# Minibinder design against a putative molybdenum cofactor guanylyltransferase

The target is a putative molybdenum cofactor guanylyltransferase from Pseudidiomarina.

Target sequence: MAVTGLILAGGASRRMGQDKALLQVAGQTQLQRTIRIVRHAGCEQVVVSRNSEGFVMDKVANLGPLGGLLSALPHCTHERILLLPVDMPLLSSAALEYLLQQPSPGYFAASRMPCVLPNTEQLRAYLTQQLEQQDGDRSVGGVLQHLGAHRYEWPEMHQLQNTNTPQQWQQALTFLGEQA

Starting binder: SPFPIIINFPPDPDMSPEEIRAKANAFAEEAIGEDDPDLPIRVYGIFKGESVEEAIARLEARQ

A model of the two together, with the target as the first chain:
């Protein structure tokens, strides 16, 4: 079953002072690295969302990752969507491949992303409803719960860490250098 | 055939399709690198009130 890889690669992070997608790891940008593992895991189509504000409707609102997801859905042509953020430098293609082989929708217990979602009207309707309401649920966890997503375990839990600060980013770089 | 990488930029009512493409191409060059013939990049910006099909047709009609 064909899968679209949807990478949430919003603009500069205030904590980082830099655009996470452009951060260098061993001569590659983090976005290059993320695209590479997504393609190696079997996603033929890759969509990169630069919608950090979740800008979907008439006015800019802080809609978070669901805004990025909803605005990108029109580009997603395959029956399943592998959703992940760019700020997971330790994530492996093996983890993504494992997740894609499991019954979907699904996610890892340690983190709500990466996750596999159905590209369906049910998903679009849910996102639209939550994002149109002032007090709607803006979390990926809410989407997963609504869809009855399966929860899986990945033994290398460090691969599921986000990097939100320069310290976390440096720790990830040190880890990657030690694996070399 | 290789499936293109699609970059979804937020809509901007003050920006033409050409300006959105230029911004997205500049980001693609910086973030992904020079054009790889085996990894084509397609850039889409969706304007307010525009469907995906309309956006794709608009961008493809220029090439």

All structures and binding outcomes here are computed, and none has been measured.

## Round 1

The binder mutations are isoleucine 5 to valine, asparagine 8 to aspartate and isoleucine 56 to phenylalanine. The complex is predicted to be far tighter than with the starting binder, and this variant becomes the running best.

On the binder's first strand, Asp8 keeps the backbone hydrogen bonds to target Val48 and Arg50 and the bond to Ser71, but trades a bond to His75 for one to the Ala72 backbone. Binder Val5 loses target Ile35. On the second helix, binder Phe56 newly reaches target Leu73, Pro74 and Arg124. The added burial may help, but the pose shifts and no mutation is isolated.

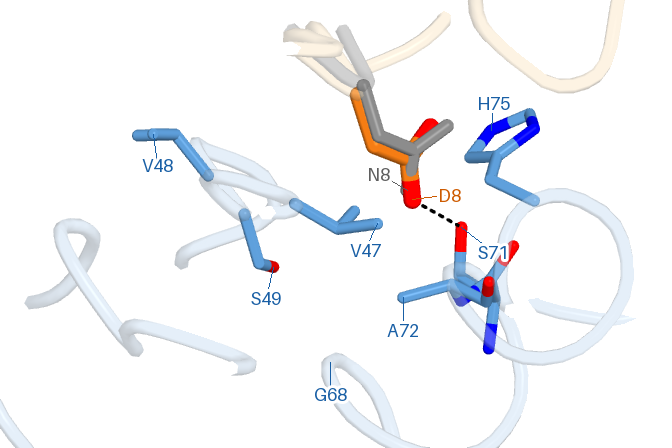
Asparagine 8 to aspartate near target Ser71, Ala72 and His75, with the old side chain gray, the new one orange and target residues blue. These views use one predicted model apiece and draw its polar contacts as dashes; the discussion ignores those that don't recur across predictions.

## Round 2

This round changes phenylalanine 3 to leucine, phenylalanine 27 to valine, alanine 31 to glutamine and isoleucine 46 to threonine. Predicted affinity: a steep decline from the running best, which stays.

The variant cannot be placed reliably, so its contacts are unknown. Binder Phe27, on the first helix, normally covers target Ala21, Leu22, Leu31 and Arg50. Valine may be too small for that patch, though any of the mutations could contribute.

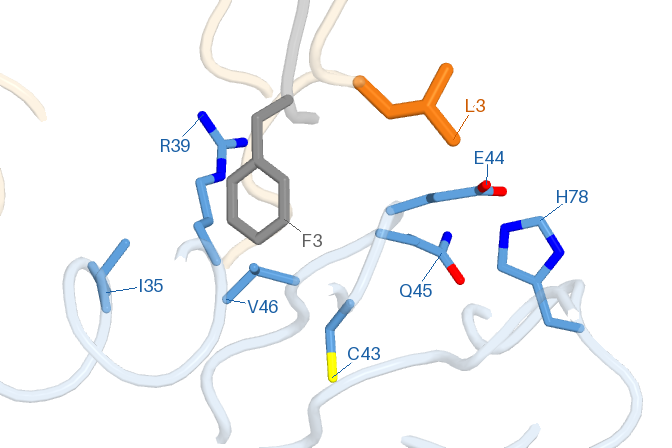
Phenylalanine 3 to leucine, with target Arg39, Glu44, Gln45 and Val46.

## Round 3

The mutations are alanine 28 to valine, isoleucine 32 to leucine, leucine 39 to phenylalanine and lysine 48 to proline. Together they are predicted to benefit binding relative to the running best, and all carry forward.

Binder Leu39, in a loop, only grazes target Arg39, whereas Phe39 lies against Ile35, Arg36 and Arg39 on the target helix. The ring plausibly suits the isoleucine and the arginines' hydrocarbon stems. Binder Leu32 keeps target Leu31 but gives up Ile35, which binder Val5 now touches. Binder positions 28 and 48 have no lasting contact before or after.

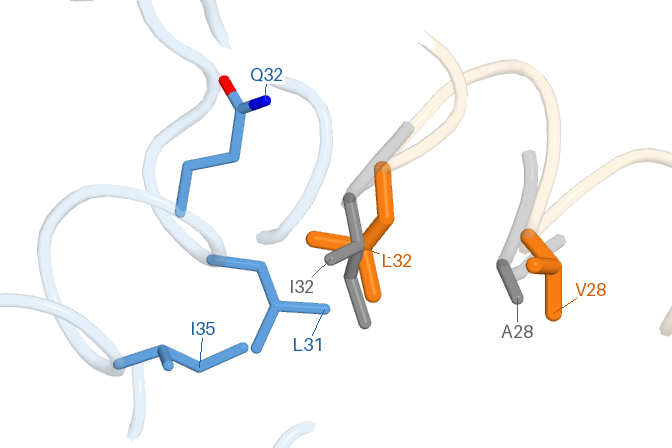
Isoleucine 32 to leucine and alanine 28 to valine, with target Leu31, Gln32 and Ile35.

## Round 4

With proline 13 to aspartate and aspartate 36 to glutamate, the binder is expected to hold the target far less firmly. The running best stands.

Both sit in loops. Binder Asp36 forms a salt bridge with target Arg36, while binder Pro13 has no stable contact. No dependable pose emerges for the variant, so a misplaced charge or a loosened loop is only a guess.

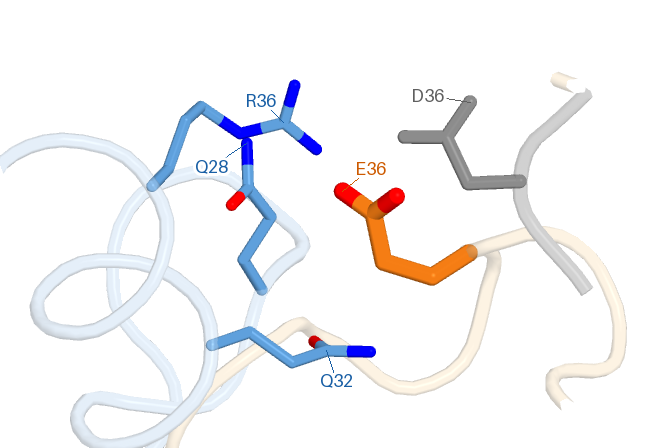
Aspartate 36 to glutamate, overlaid on the earlier pose, with target Gln28, Gln32 and Arg36.

## Round 5

The mutations are phenylalanine 27 to aspartate and valine 52 to histidine. The modelled complex is far weaker than that of the running best, and both are dropped.

Binder Val52 ordinarily touches target His75, and binder Phe27 covers the largely nonpolar patch around target Leu22 and Leu31. Burying a carboxylate in that patch is probably costly, but there is no trustworthy pose to check.

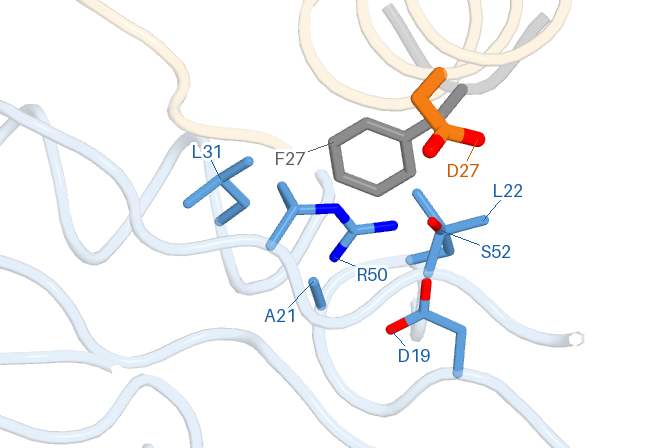
Phenylalanine 27 to aspartate, with target Ala21, Leu22, Leu31 and Arg50.

## Round 6

This round changes phenylalanine 3 to leucine and isoleucine 46 to valine. Predicted affinity: an improvement over the running best, so both are kept.

Binder Leu3 retains target Arg39, Glu44, Gln45 and Val46 but loses Cys43. On the second strand, binder Val46 touches target His75 as isoleucine does. Binder Pro40 loses a backbone hydrogen bond to target Arg39. These contacts do not explain the gain, but Leu3 now looks an unlikely sole cause of the decline in round 2.

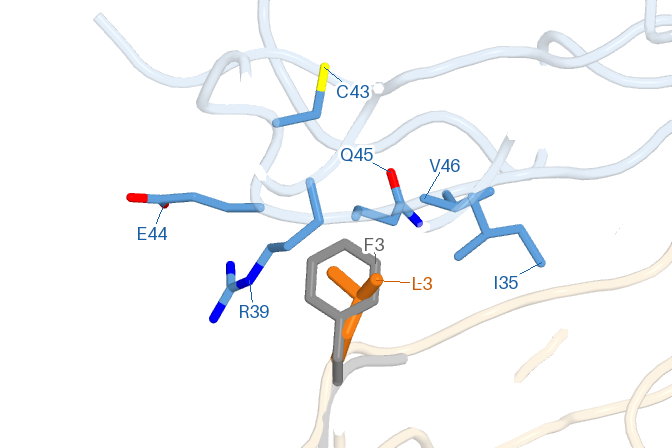
Phenylalanine 3 to leucine, with target Arg39, Cys43, Glu44 and Gln45.

## Round 7

Valine 5 to alanine and aspartate 8 to threonine are together predicted to be strongly detrimental to binding. The running best is unchanged.

Binder Ala5 still touches target Val46 but no longer reaches Ile35. Binder Thr8 preserves the backbone pairing but loses the hydrogen bond to target Ser71. Either loss could matter, and a new salt bridge from binder Asp35 to target Arg36 apparently does not compensate.

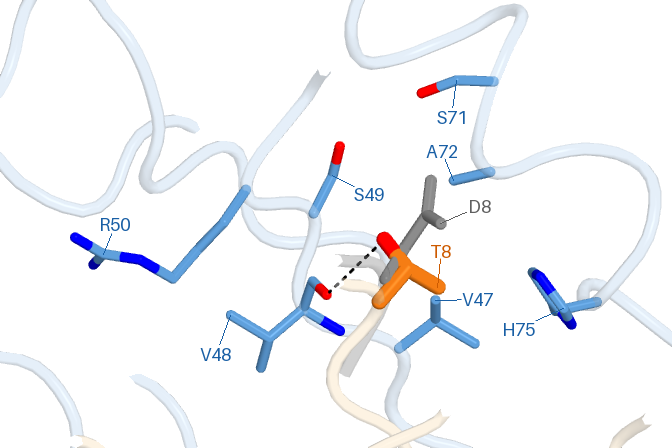
Aspartate 8 to threonine, with target Val48, Arg50, Ser71 and His75.

## Round 8

With aspartate 8 to tyrosine, proline 10 to tryptophan and phenylalanine 39 to aspartate, the binder's computed hold on the target is far weaker than the running best's. None is kept.

Binder Tyr8 touches target Ser71 without hydrogen bonding to it, and binder Trp10 gains a backbone bond to target Arg50 but leaves Phe55. Binder Asp39 bonds to target Arg36, including a salt bridge, in place of the ring's broad contact. The pose shifts, and the lost packing may outweigh the new polar contacts.

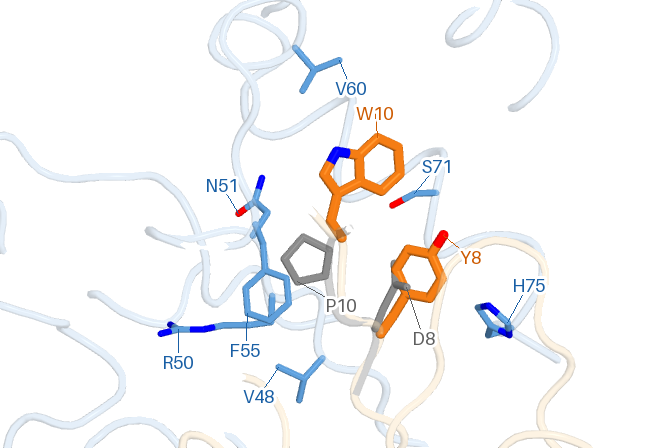
Proline 10 to tryptophan and aspartate 8 to tyrosine, with target Arg50, Asn51, Phe55, Ser71 and His75.

## Round 9

The mutations are valine 5 to leucine and isoleucine 7 to leucine. The variant is predicted to bind far less tightly than the running best and is set aside.

Originally, binder Val5 touches target Ile35 and Val46, and binder Ile7 touches target Val48. The leucines instead face target His75 and take over the backbone bonds of binder positions 6 and 8, so the strand has slipped by one residue. Beta-branched side chains favor strands and may help hold the original alignment.

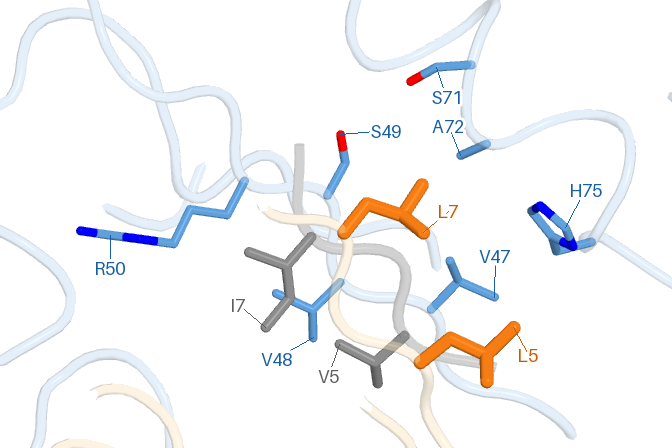
Isoleucine 7 to leucine and valine 5 to leucine, with the old binder overlaid on the new pose near target Val48, Arg50 and His75.

## Round 10

This round changes proline 4 to isoleucine and isoleucine 6 to leucine. Predicted affinity: a large decline from the running best, so neither stays.

Binder Ile4 takes the backbone bonds to target Val46 and Val48 formerly made by binder Ile6, and binder Leu6 moves along to target Val48 and Arg50. This is a slide of two residues. Proline has no backbone amide hydrogen to donate, which may discourage that alternative pairing.

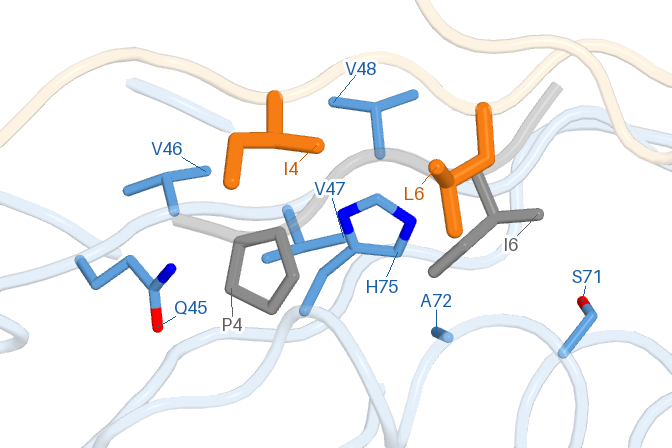
Isoleucine 6 to leucine and proline 4 to isoleucine, with the old binder overlaid on the new pose near target Val46, Val48 and His75.

## Round 11

Alanine 26 to arginine and leucine 59 to alanine are together expected to benefit binding. This variant becomes the running best.

The positions lie on the binder's first and second helices, respectively, and neither touches the target consistently before or after. The contacts leave the gain unexplained.

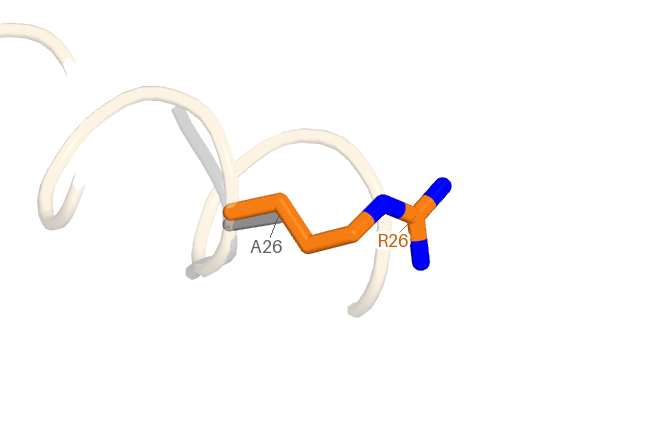
Alanine 26 to arginine, with no target residue near enough to draw.

## Round 12

With proline 4 to methionine and valine 43 to isoleucine, the binder is predicted to hold the target less firmly. The running best remains.

Binder Met4 keeps the backbone bond to target Val46, but both it and binder Ile6 lose target Gln45. Binder position 43, on the second strand, has no persistent contact either way. Looser packing around target Gln45 may account for the decline.

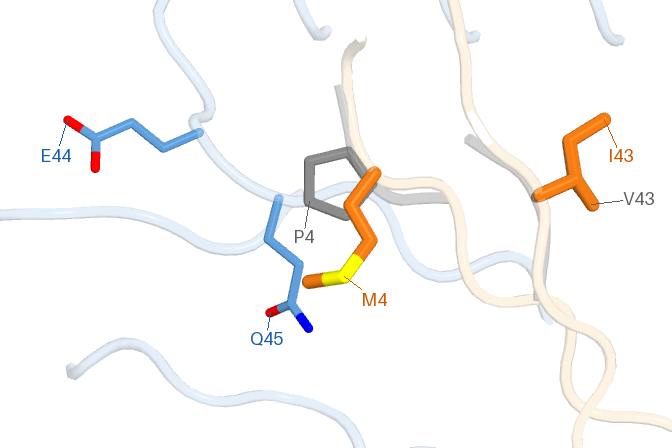
Proline 4 to methionine and valine 43 to isoleucine, with target Glu44 and Gln45.

## Round 13

The mutations are isoleucine 6 to valine and proline 17 to leucine. The modelled complex is about as tight as that of the running best, which is retained.

Binder Val6 loses target Gln45 but keeps His75 and the backbone bonds to Val46 and Val48. Binder position 17, on the first helix, stays out of the interface. A smaller beta-branched residue seems sufficient at position 6.

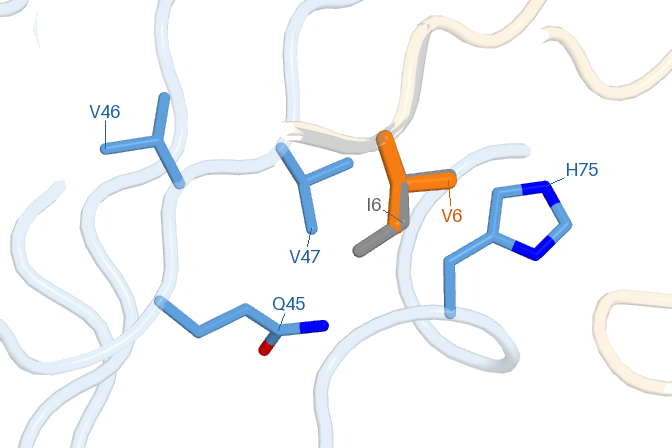
Isoleucine 6 to valine, with target Gln45, Val46, Val47 and His75.

## Round 14

This round changes proline 4 to asparagine and valine 5 to tryptophan. Predicted affinity: far below the running best, so both are discarded.

Binder Asn4 keeps its backbone bond but loses target Gln45, and binder Trp5 touches target Ile35 but not Val46. The pose shifts, and binder Leu3 leaves target Glu44, Gln45 and Val46. The indole may be too bulky here, although the loss of proline could also contribute.

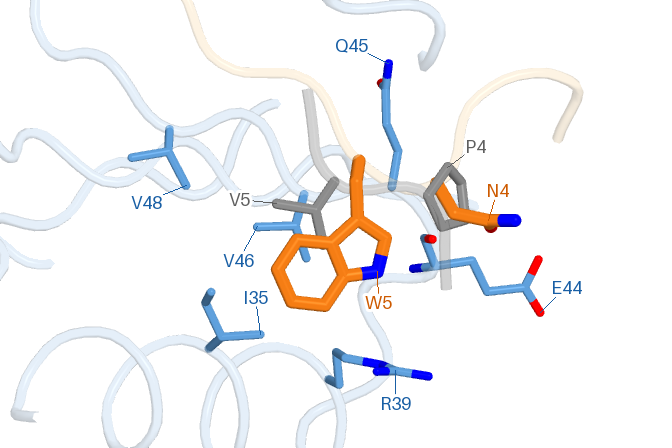
Valine 5 to tryptophan and proline 4 to asparagine, with target Ile35, Gln45 and Val46.

## Round 15

Isoleucine 7 to tyrosine and phenylalanine 39 to leucine are together predicted to be highly detrimental to binding relative to the running best. Neither carries forward.

In a shifted pose, binder Tyr7 meets target Arg50 instead of Val48, and binder Leu39 loses the ring's contacts with the target helix. Leucine 39 is also present in the improved design from round 1, so crowding by tyrosine is a plausible contributor, though it is not isolated.

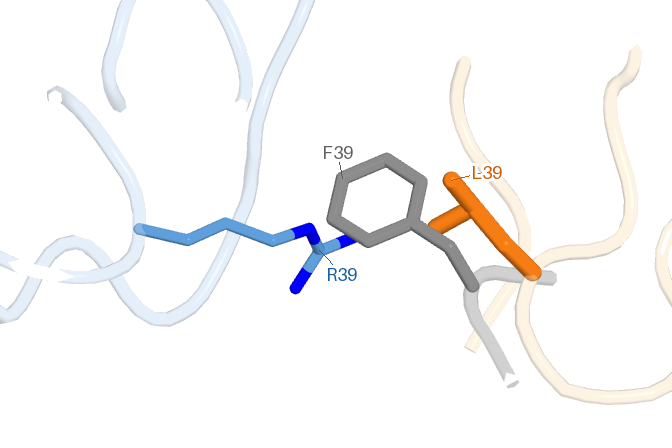
Phenylalanine 39 to leucine, with the old binder overlaid on the new pose near target Arg39.

## What this target wants

The overall best is the round 11 design, which combines the mutations of rounds 1, 3, 6 and 11 and is predicted to bind far more tightly than the start.

Final binder: SPLPVIIDFPPDPDMSPEEIRAKANRFVEEALGEDDPDFPIRVYGVFPGESVEEAFARAEARQ

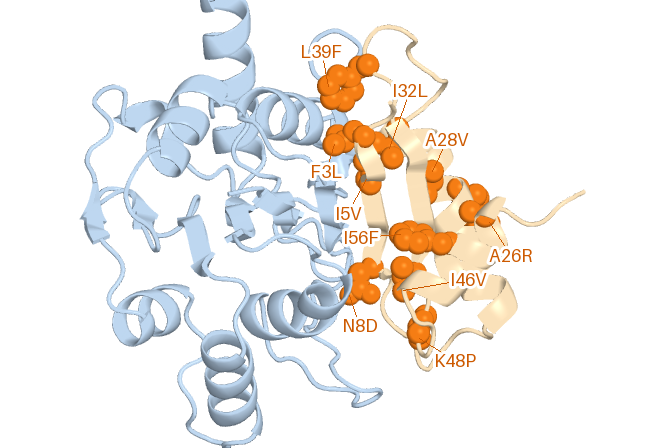
The final complex, with the target pale blue, the binder pale orange and side chains that differ from the start as orange spheres.

The predictions favor a binder strand whose positions 4, 6 and 8 pair with the backbone of target Val46, Val48 and Arg50. Along it they favor leucine at 3, proline at 4, and beta-branched hydrophobic residues at 5, 6 and 7. Position 8 suits a short polar side chain such as aspartate that can hydrogen bond to target Ser71.

Around the strand, they favor aromatic rings at binder position 27, over target Ala21, Leu22 and Leu31, and at binder position 39, against target Ile35, Arg36 and Arg39. The best design also keeps the salt bridge from binder Asp36 to target Arg36.

The changes to avoid appear to be bulky aromatics at binder positions 5, 7 and 8, acidic residues at 27 and 39, and substitutions that let the strand slide. Every round combines mutations, so these preferences for individual positions remain inferences.